# Antibody variants against a Paenibacillus KTSC domain-containing protein

Target, a KTSC domain-containing protein from Paenibacillus (possibly one domain of it): MMIRLNEYRYKEEYTYHLLQSLKNGEAEVFRKDFQELHPSDRAHFFLELSESGRCRVYSVLSPGEFGELYAELTSGMQTRCMQELNRPPAAQMLNKSG

Starting antibody Fv, with the heavy chain (HC) and light chain (LC) each numbered sequentially: VH: EVQLQQSGPGLVKPSQTLSLTCAISGDSVSSTSANWNWIRQSPSRGLEWLGRTFYLSRWRNDYAVSVKSRITINPDTSKNQFSLQLNSVTPEDTAVYYCARGRPDEFFDPFLTGLDVWGQGTMVTVSS VL: QAVVTQPASVSGSPGQSITISCTGTSSGLAGYNNISWYQQHPGKAPKLIIYEVSKRPSGISYRFSGSKSGNTASLTISGLQAEDEANYYCSSNLFKASFGGGTKVTVL

Backbone model:
Amino acid sequence: MMIRLNEYRYKEEYTYHLLQSLKNGEAEVFRKDFQELHPSDRAHFFLELSESGRCRVYSVLSPGEFGELYAELTSGMQTRCMQELNRPPAAQMLNKSG
Amino acid sequence: EVQLQQSGPGLVKPSQTLSLTCAISGDSVSSTSANWNWIRQSPSRGLEWLGRTFYLSRWRNDYAVSVKSRITINPDTSKNQFSLQLNSVTPEDTAVYYCARGRPDEFFDPFLTGLDVWGQGTMVTVSS
Amino acid sequence: QAVVTQPASVSGSPGQSITISCTGTSSGLAGYNNISWYQQHPGKAPKLIIYEVSKRPSGISYRFSGSKSGNTASLTISGLQAEDEANYYCSSNLFKASFGGGTKVTVL
Repeated sequence: MMIRLNEYRYKEEYTYHLLQSLKNGEAEVFRKDFQELHPSDRAHFFLELSESGRCRVYSVLSPGEFGELYAELTSGMQTRCMQELNRPPAAQMLNKSG
Repeated sequence: EVQLQQSGPGLVKPSQTLSLTCAISGDSVSSTSANWNWIRQSPSRGLEWLGRTFYLSRWRNDYAVSVKSRITINPDTSKNQFSLQLNSVTPEDTAVYYCARGRPDEFFDPFLTGLDVWGQGTMVTVSS
Repeated sequence: QAVVTQPASVSGSPGQSITISCTGTSSGLAGYNNISWYQQHPGKAPKLIIYEVSKRPSGISYRFSGSKSGNTASLTISGLQAEDEANYYCSSNLFKASFGGGTKVTVL
């Protein structure tokens, strides 16, 4: 079942809780709630994250889940994702270890 | 060190367009870590957020429902300013108008967490 | 139409603590931590004193503290001083901002 945020009565609450699960490291909650979004809305949410927010997504999505998201991004954003994934892992490893 | 300086006329006739400008120093209107807001205050309505402009992959606007049909907020990157235009004003639009910088959420840029720098305020009277 | 409500006034004596409430009306505050508080003295612009429920910007006294329980956010001013006499506004923020009606604090 996919949620279309423009048609969802509680879109602000949904977006807020999705973000809180990401911030709090609640990976399984985030993955479940993120995957209930329509793919275009997943991309829209991701594009509005800061670099810190995007890095959290990289650490919690499986390769297949990230691949589905990646396919929805513009070529410019795809390039940015690859650059961010290829950066030295020290900061990303510290975030995961927290 | 960030300062906001407002300018614009304080008297506007009914049915005309209210226009105000907010000049930014110590920050950039195109900063991806800020959004640029207009608020007004009157005795009958209190503080009322009107809308904002901000850059996130492209220029975006959010407007309050109460004024959405009449409001435009535009950045001017060459002058490092942003503006307010409110069309078809009535005496009910009489208020002190403020510009303010918004603090975005650390992880999600469209969320506003607070208005941390304010302009000095401009009293605008709508009267014949 | 306001998302949040505040009492019209609160008073206290110098040195006391006072608390101002900010209660959600239609959408509620229960799930949200994007709540801010502003102090406004007569003739001046509002000043941000609390953001994200309980965080103080640099330069804001420890006497100002914020909290939230369920649908109600609270601003507490401890060690009340004459200069705290002002109007105080809460704001519920996400994509848009919504201000409460304001609370006038009187120092007796």

All structures and outcomes here are computed, so each verdict rests on how a predicted interface scores and not on an experiment.

## 1. HC L56Y and HC F111Q

HC Leu56 in CDR-H2 rests against target Glu48, and HC Phe111 in CDR-H3 covers target Thr15, Tyr16 and Leu19. Changing them to tyrosine and glutamine is predicted to be very harmful, so the starting design remains the parent sequence.

The variant has no reliable pose. Glutamine may be a poor cover for that largely nonpolar patch, but either change could be responsible.

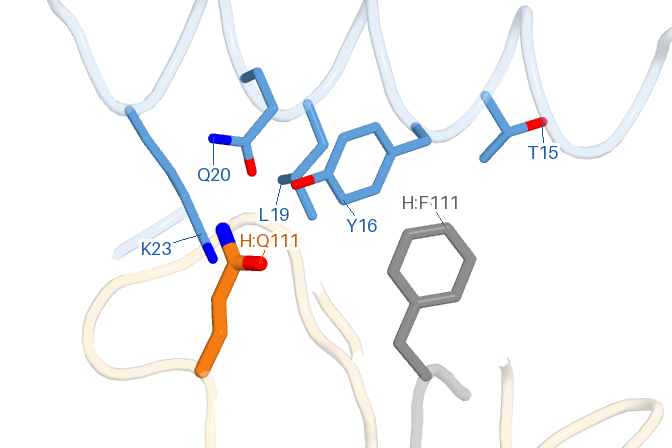
HC F111Q laid onto the parent's pose, with the old side chain gray, the new one orange and target Thr15, Tyr16, Leu19, Gln20 and Lys23 blue. Each close-up shows one of several predicted models, with close polar atoms joined by dashes; a bond that most other predictions lack is treated as absent in the text.

## 2. HC E106T and LC N33M

HC Glu106 in CDR-H3 hydrogen-bonds through its backbone to target Ser50, while LC Asn33 in CDR-L1 hydrogen-bonds to target Tyr16. With threonine and methionine in their places, predicted affinity decreases sharply, and both changes are dropped.

No dependable pose emerges. Methionine cannot reproduce asparagine's side-chain hydrogen bonding, and branched threonine might strain the loop, but their effects cannot be separated.

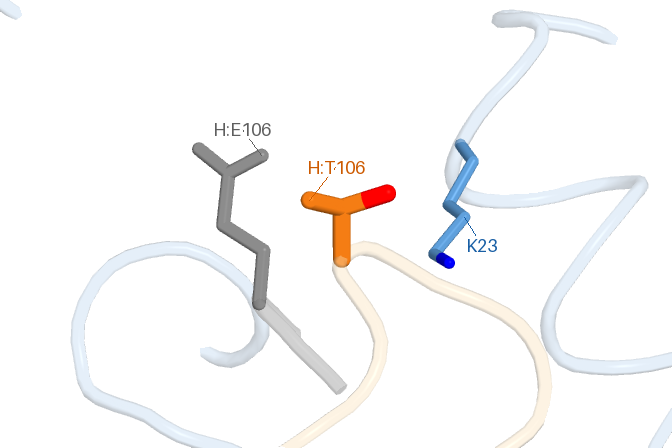
HC E106T laid onto the parent's pose, with target Lys23.

## 3. HC F111Y

This change adds just a hydroxyl to the HC ring that lies on target Thr15, Tyr16 and Leu19. The variant underperforms badly in silico and is set aside.

Again the complex cannot be placed with confidence. The site probably has little tolerance for a polar group, which would also fit the glutamine in variant 1.

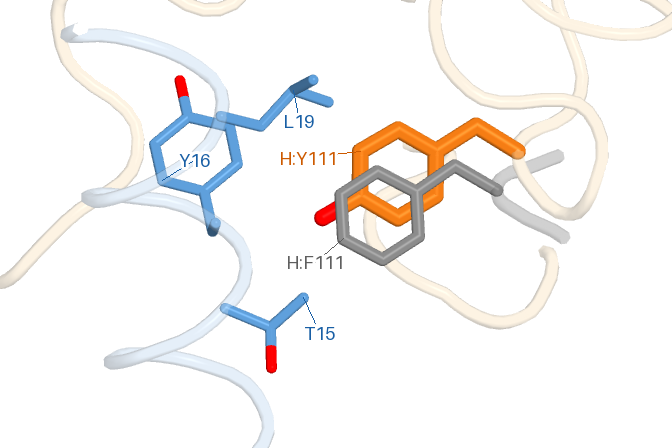
HC F111Y with target Thr15, Tyr16 and Leu19.

## 4. HC D105I and LC S27Y

Isoleucine replaces HC Asp105 in CDR-H3, the salt-bridge partner of target Lys23. Tyrosine replaces LC Ser27 in CDR-L1, which has no stable contact with the target. The pair is far inferior by the score, and neither change is kept.

The pose is too uncertain to read. Losing the charge pair is a plausible cause, though the bulky tyrosine may contribute.

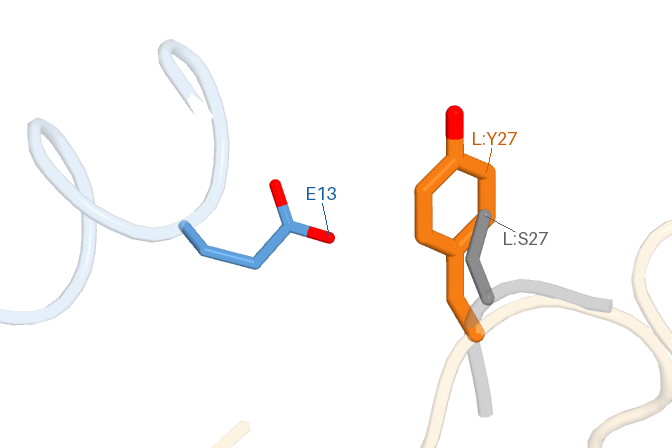
LC S27Y laid onto the parent's pose, with target Glu13.

## 5. LC N34L

LC Asn34 in CDR-L1 only grazes target Tyr16. With leucine here, predicted affinity increases, and the variant becomes the parent sequence.

LC Leu34 packs against target Tyr16. A nonpolar side chain likely suits the aromatic ring better than an amide does, turning a marginal contact into a useful one.

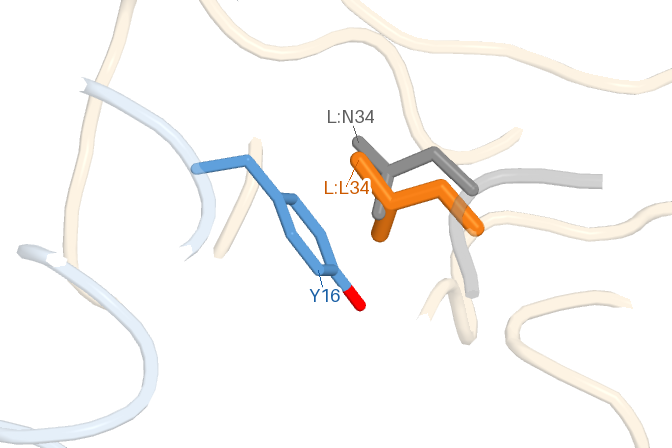
LC N34L with target Tyr16.

## 6. HC D109P

HC Asp109 in CDR-H3 shares a backbone-to-backbone hydrogen bond with target Glu48. Proline at this position is predicted to be helpful and joins LC N34L in the parent sequence.

Proline has no backbone NH, and the hydrogen bond disappears, but its ring now lies against target Leu49 and Ser50. That packing, a stiffer loop or the removal of a negative charge near target Glu48 could outweigh the loss.

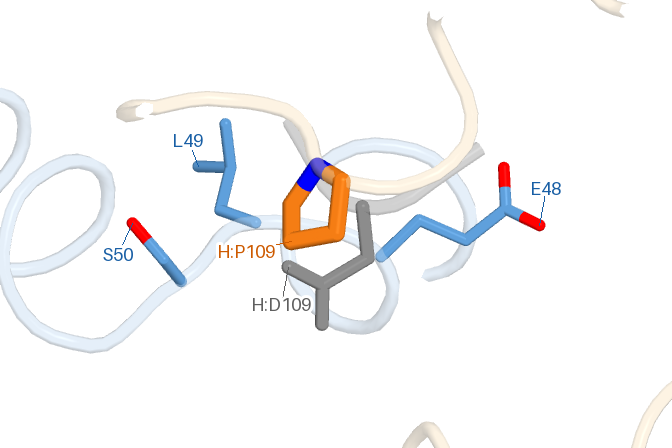
HC D109P with target Glu48, Leu49 and Ser50.

## 7. HC P110I

The next CDR-H3 residue, HC Pro110, sits against target Glu48. Exchanging it for isoleucine causes a large decrease in predicted affinity, so the proline stays.

HC Ile110 hardly reaches target Glu48. Both side chains are nonpolar, which suggests that proline's compact shape or its restraint on the backbone is what counts.

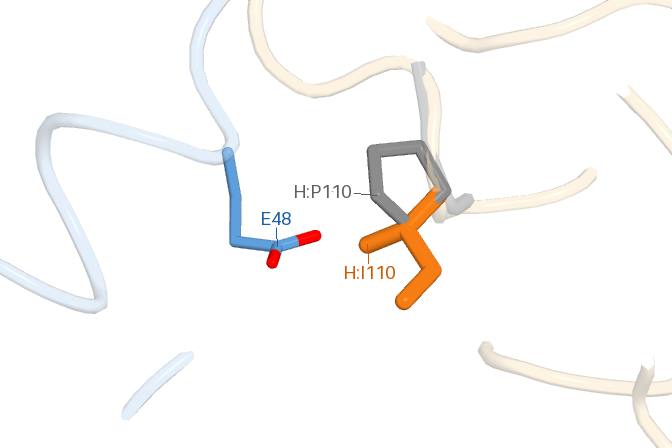
HC P110I with target Glu48.

## 8. HC R60H

HC Arg60 in CDR-H2 forms a salt bridge with target Glu48. A change to histidine is predicted to be harmless but brings no gain, and the parent sequence stands.

The shorter, mostly neutral histidine only brushes target Glu48. The salt bridge therefore seems to add little, perhaps because water competes for both charges.

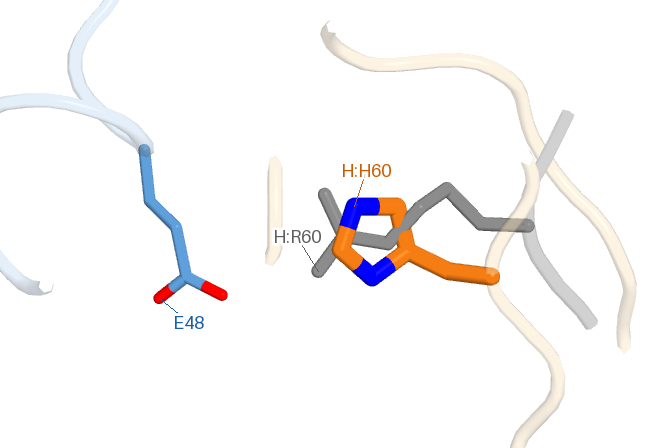
HC R60H with target Glu48.

## 9. HC D105L

Leucine takes the place of HC Asp105, which pairs with target Lys23. This variant is much inferior by the score and is discarded.

HC Leu105 finds no lasting contact, the pose shifts, and HC Pro109 loses its packing on target Leu49. Unlike variant 4, this isolates the position, and it suggests that the salt bridge helps hold CDR-H3 in place.

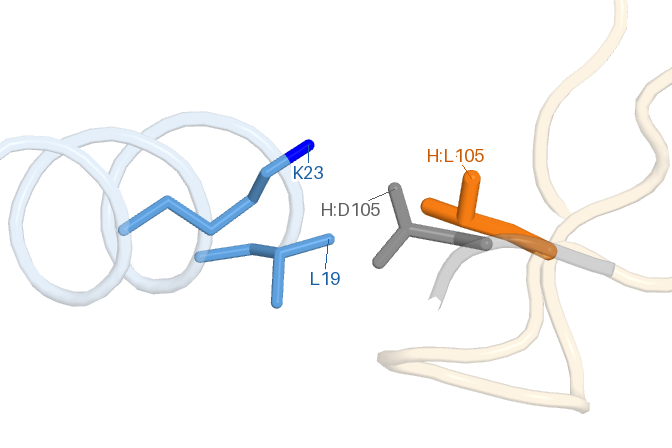
HC D105L with target Leu19 and Lys23.

## 10. HC E106L

HC Glu106, whose backbone bonds to target Ser50, now becomes leucine. The variant underperforms in silico, so glutamate is retained.

The backbone hydrogen bond survives, and the contacts do not explain the decline. A preference for an acidic side chain here is possible and would be consistent with variant 2.

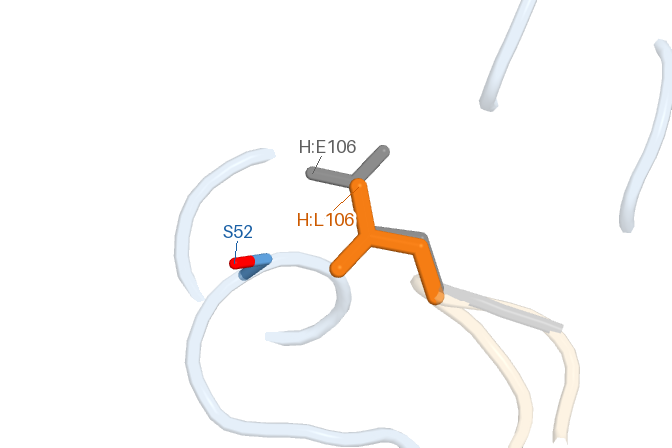
HC E106L with target Ser52.

## 11. HC D105Y

A large aromatic residue replaces HC Asp105 and its salt bridge to target Lys23. Predicted affinity decreases steeply, leaving the parent sequence as it is.

HC Tyr105 packs against target Leu19 and hydrogen-bonds to target Gln20, yet these contacts apparently cannot replace the charge pair. Isoleucine, leucine and tyrosine all lack the carboxylate, the simplest explanation for their shared result.

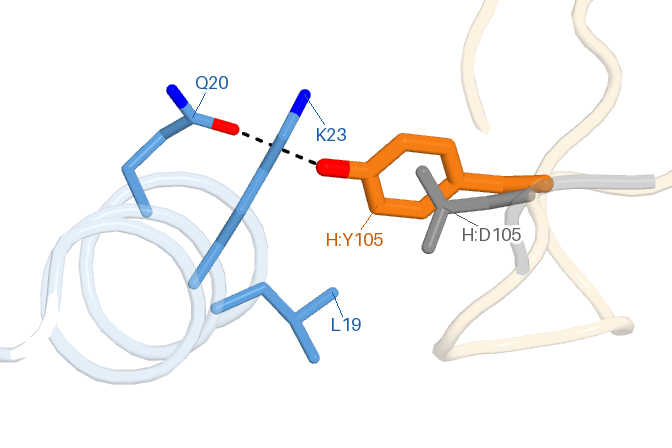
HC D105Y with target Leu19, Gln20 and Lys23.

## 12. HC L56F

HC Leu56, which leans on target Glu48, is enlarged to phenylalanine. The variant performs about the same in silico and is not carried forward.

The ring spreads over target Glu48, Leu49 and Ser50, so broader contact alone does not ensure a gain. Room for an aromatic ring here hints that HC F111Q is the larger problem in variant 1, although tyrosine is untested on its own.

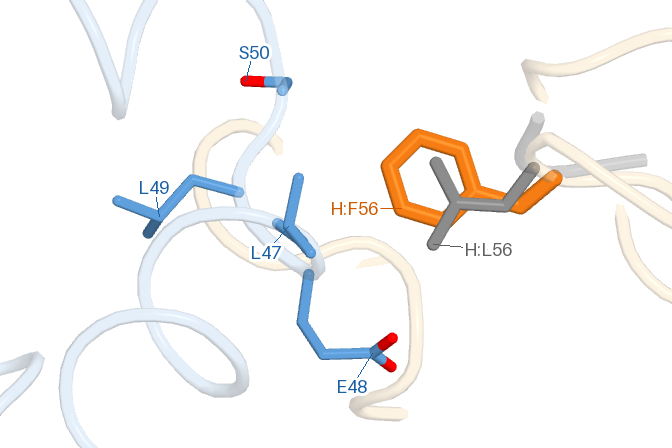
HC L56F with target Leu47, Glu48, Leu49 and Ser50.

## 13. HC R60W and LC Y32W

Tryptophan replaces both HC Arg60, the partner of target Glu48, and LC Tyr32 in CDR-L1, which touches target Glu13 and Tyr16. Together the changes are predicted to be strongly harmful, and both are left behind.

HC Trp60 lies against target His44 and makes no salt bridge, while LC Trp32 keeps target Tyr16 but loses Glu13. Since variant 8 gives up the same salt bridge without penalty, bulk at either position or the lost Glu13 contact is a likelier cause.

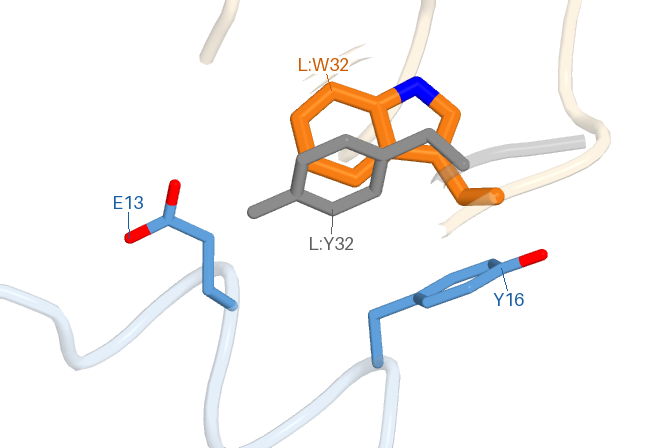
LC Y32W with target Glu13 and Tyr16.

## 14. HC F107R and LC Y32F

HC Phe107 in CDR-H3 nestles among target Lys23, Ser52, Gly53 and Arg56, with its backbone hydrogen-bonded to target Ser50. It becomes arginine, while LC Tyr32, on target Glu13 and Tyr16, becomes phenylalanine. By the score the result is far inferior, and the parent sequence holds.

The antibody adopts a different pose in which neither new residue keeps a consistent contact. Arginine would plausibly be repelled by target Lys23 and Arg56, but the missing tyrosine hydroxyl may matter too.

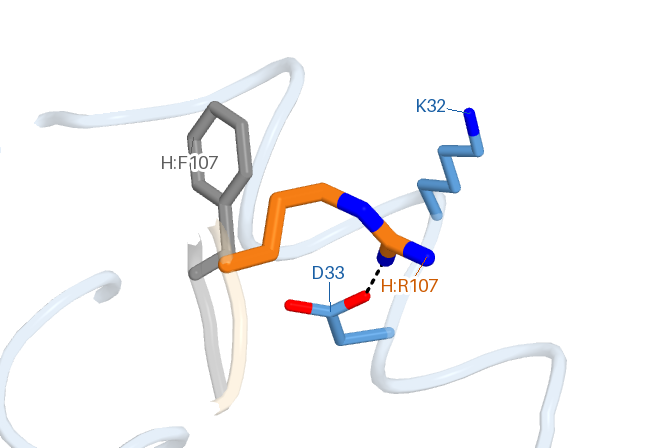
HC F107R with the parent laid onto the new pose, showing target Lys32 and Asp33.

## 15. HC P109Q and LC F95R

Glutamine replaces HC Pro109, which lies on target Leu49 and Ser50, and arginine replaces LC Phe95 in CDR-L3, which lies on target Glu12. Predicted affinity is essentially unchanged, so neither change is adopted.

HC Gln109 restores the backbone hydrogen bond to target Glu48 and touches Ser50, but loses Leu49. LC Arg95 still packs on target Glu12 and forms salt bridges with both Glu12 and Glu48. Each change may be neutral, or a gain from one may cancel a loss from the other.

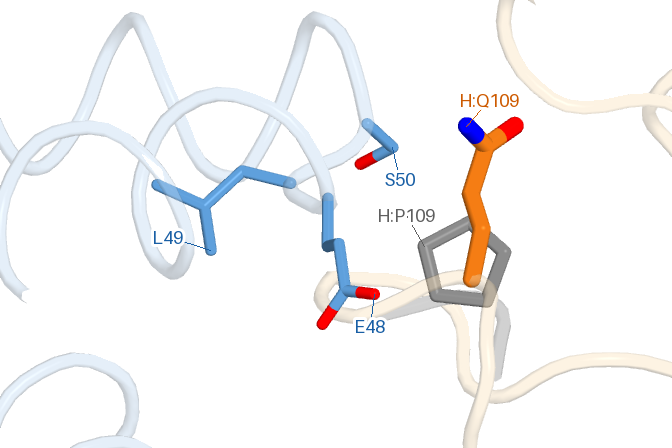
HC P109Q with target Glu48, Leu49 and Ser50.

## 16. HC S57L and LC G31N

HC Ser57 in CDR-H2 has no regular contact with the target, and LC Gly31 in CDR-L1 only skims target Tyr16 and His17. With leucine and asparagine in these positions, the variant outperforms the parent sequence in silico, and both changes are kept.

HC Leu57 packs against target Leu47 and Arg80, and the backbone of LC Asn31 hydrogen-bonds to target His17. HC Arg60 also gains a hydrogen bond to the backbone of target Leu47. Extending the interface at its edges probably explains the gain, though neither change can be credited alone.

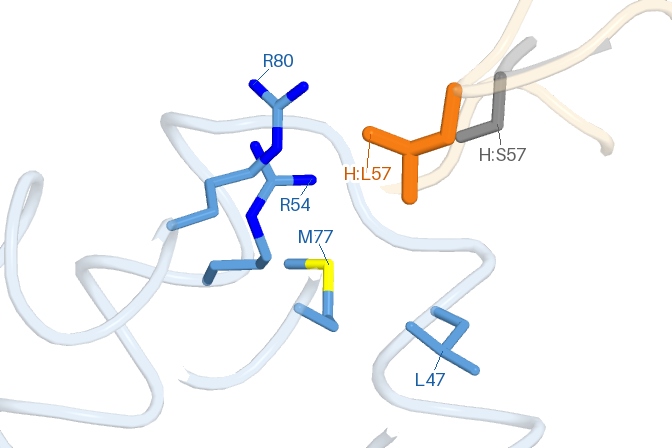
HC S57L with target Leu47, Arg54, Met77 and Arg80.

## The resulting design

Variant 16 is the best design overall, carrying HC S57L, HC D109P, LC G31N and LC N34L. Its predicted interface is confident, and it is far superior to the start by the score.

Final sequence: VH: EVQLQQSGPGLVKPSQTLSLTCAISGDSVSSTSANWNWIRQSPSRGLEWLGRTFYLLRWRNDYAVSVKSRITINPDTSKNQFSLQLNSVTPEDTAVYYCARGRPDEFFPPFLTGLDVWGQGTMVTVSS VL: QAVVTQPASVSGSPGQSITISCTGTSSGLANYNLISWYQQHPGKAPKLIIYEVSKRPSGISYRFSGSKSGNTASLTISGLQAEDEANYYCSSNLFKASFGGGTKVTVL

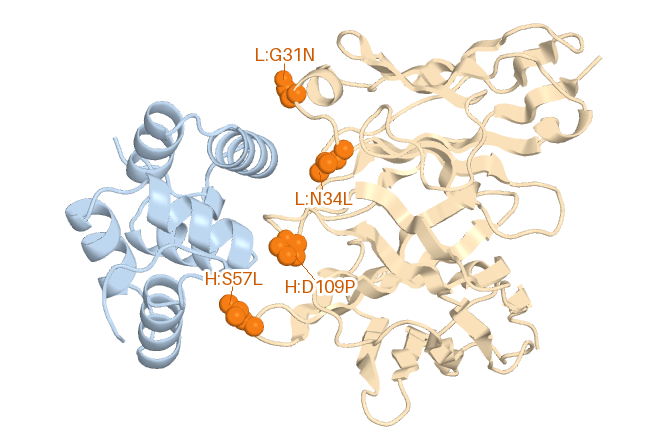
The whole final complex, with the target pale blue, the antibody pale orange and the side chains that differ from the start as orange spheres.

## What this target wants from a binder

The predictions favor an interface carried by CDR-H3. HC 105 needs a negative charge facing target Lys23, and HC 111 a nonpolar ring on target Thr15, Tyr16 and Leu19. HC Phe107 sits by target Lys23 and Arg56, and HC Phe108 spans target Thr15, Leu19, Phe45, Glu48 and Leu49. Both look central, though neither is changed alone. Proline is favored at HC 110 and over aspartate at HC 109, and glutamate over leucine at HC 106.

Around this core, the predicted gains come where contact is initially weak: leucine at LC 34 on target Tyr16, and, as a pair, HC Leu57 by target Leu47 with LC Asn31 by target His17. HC 56 tolerates phenylalanine and HC 60 histidine, without benefit.

The predictions argue against removing the charge at HC 105, adding polarity at HC 111 or replacing HC Pro110. Arginine at HC 107, tryptophan at HC 60 and changes to LC Tyr32 or Asn33 also call for caution, though the evidence comes only from paired changes.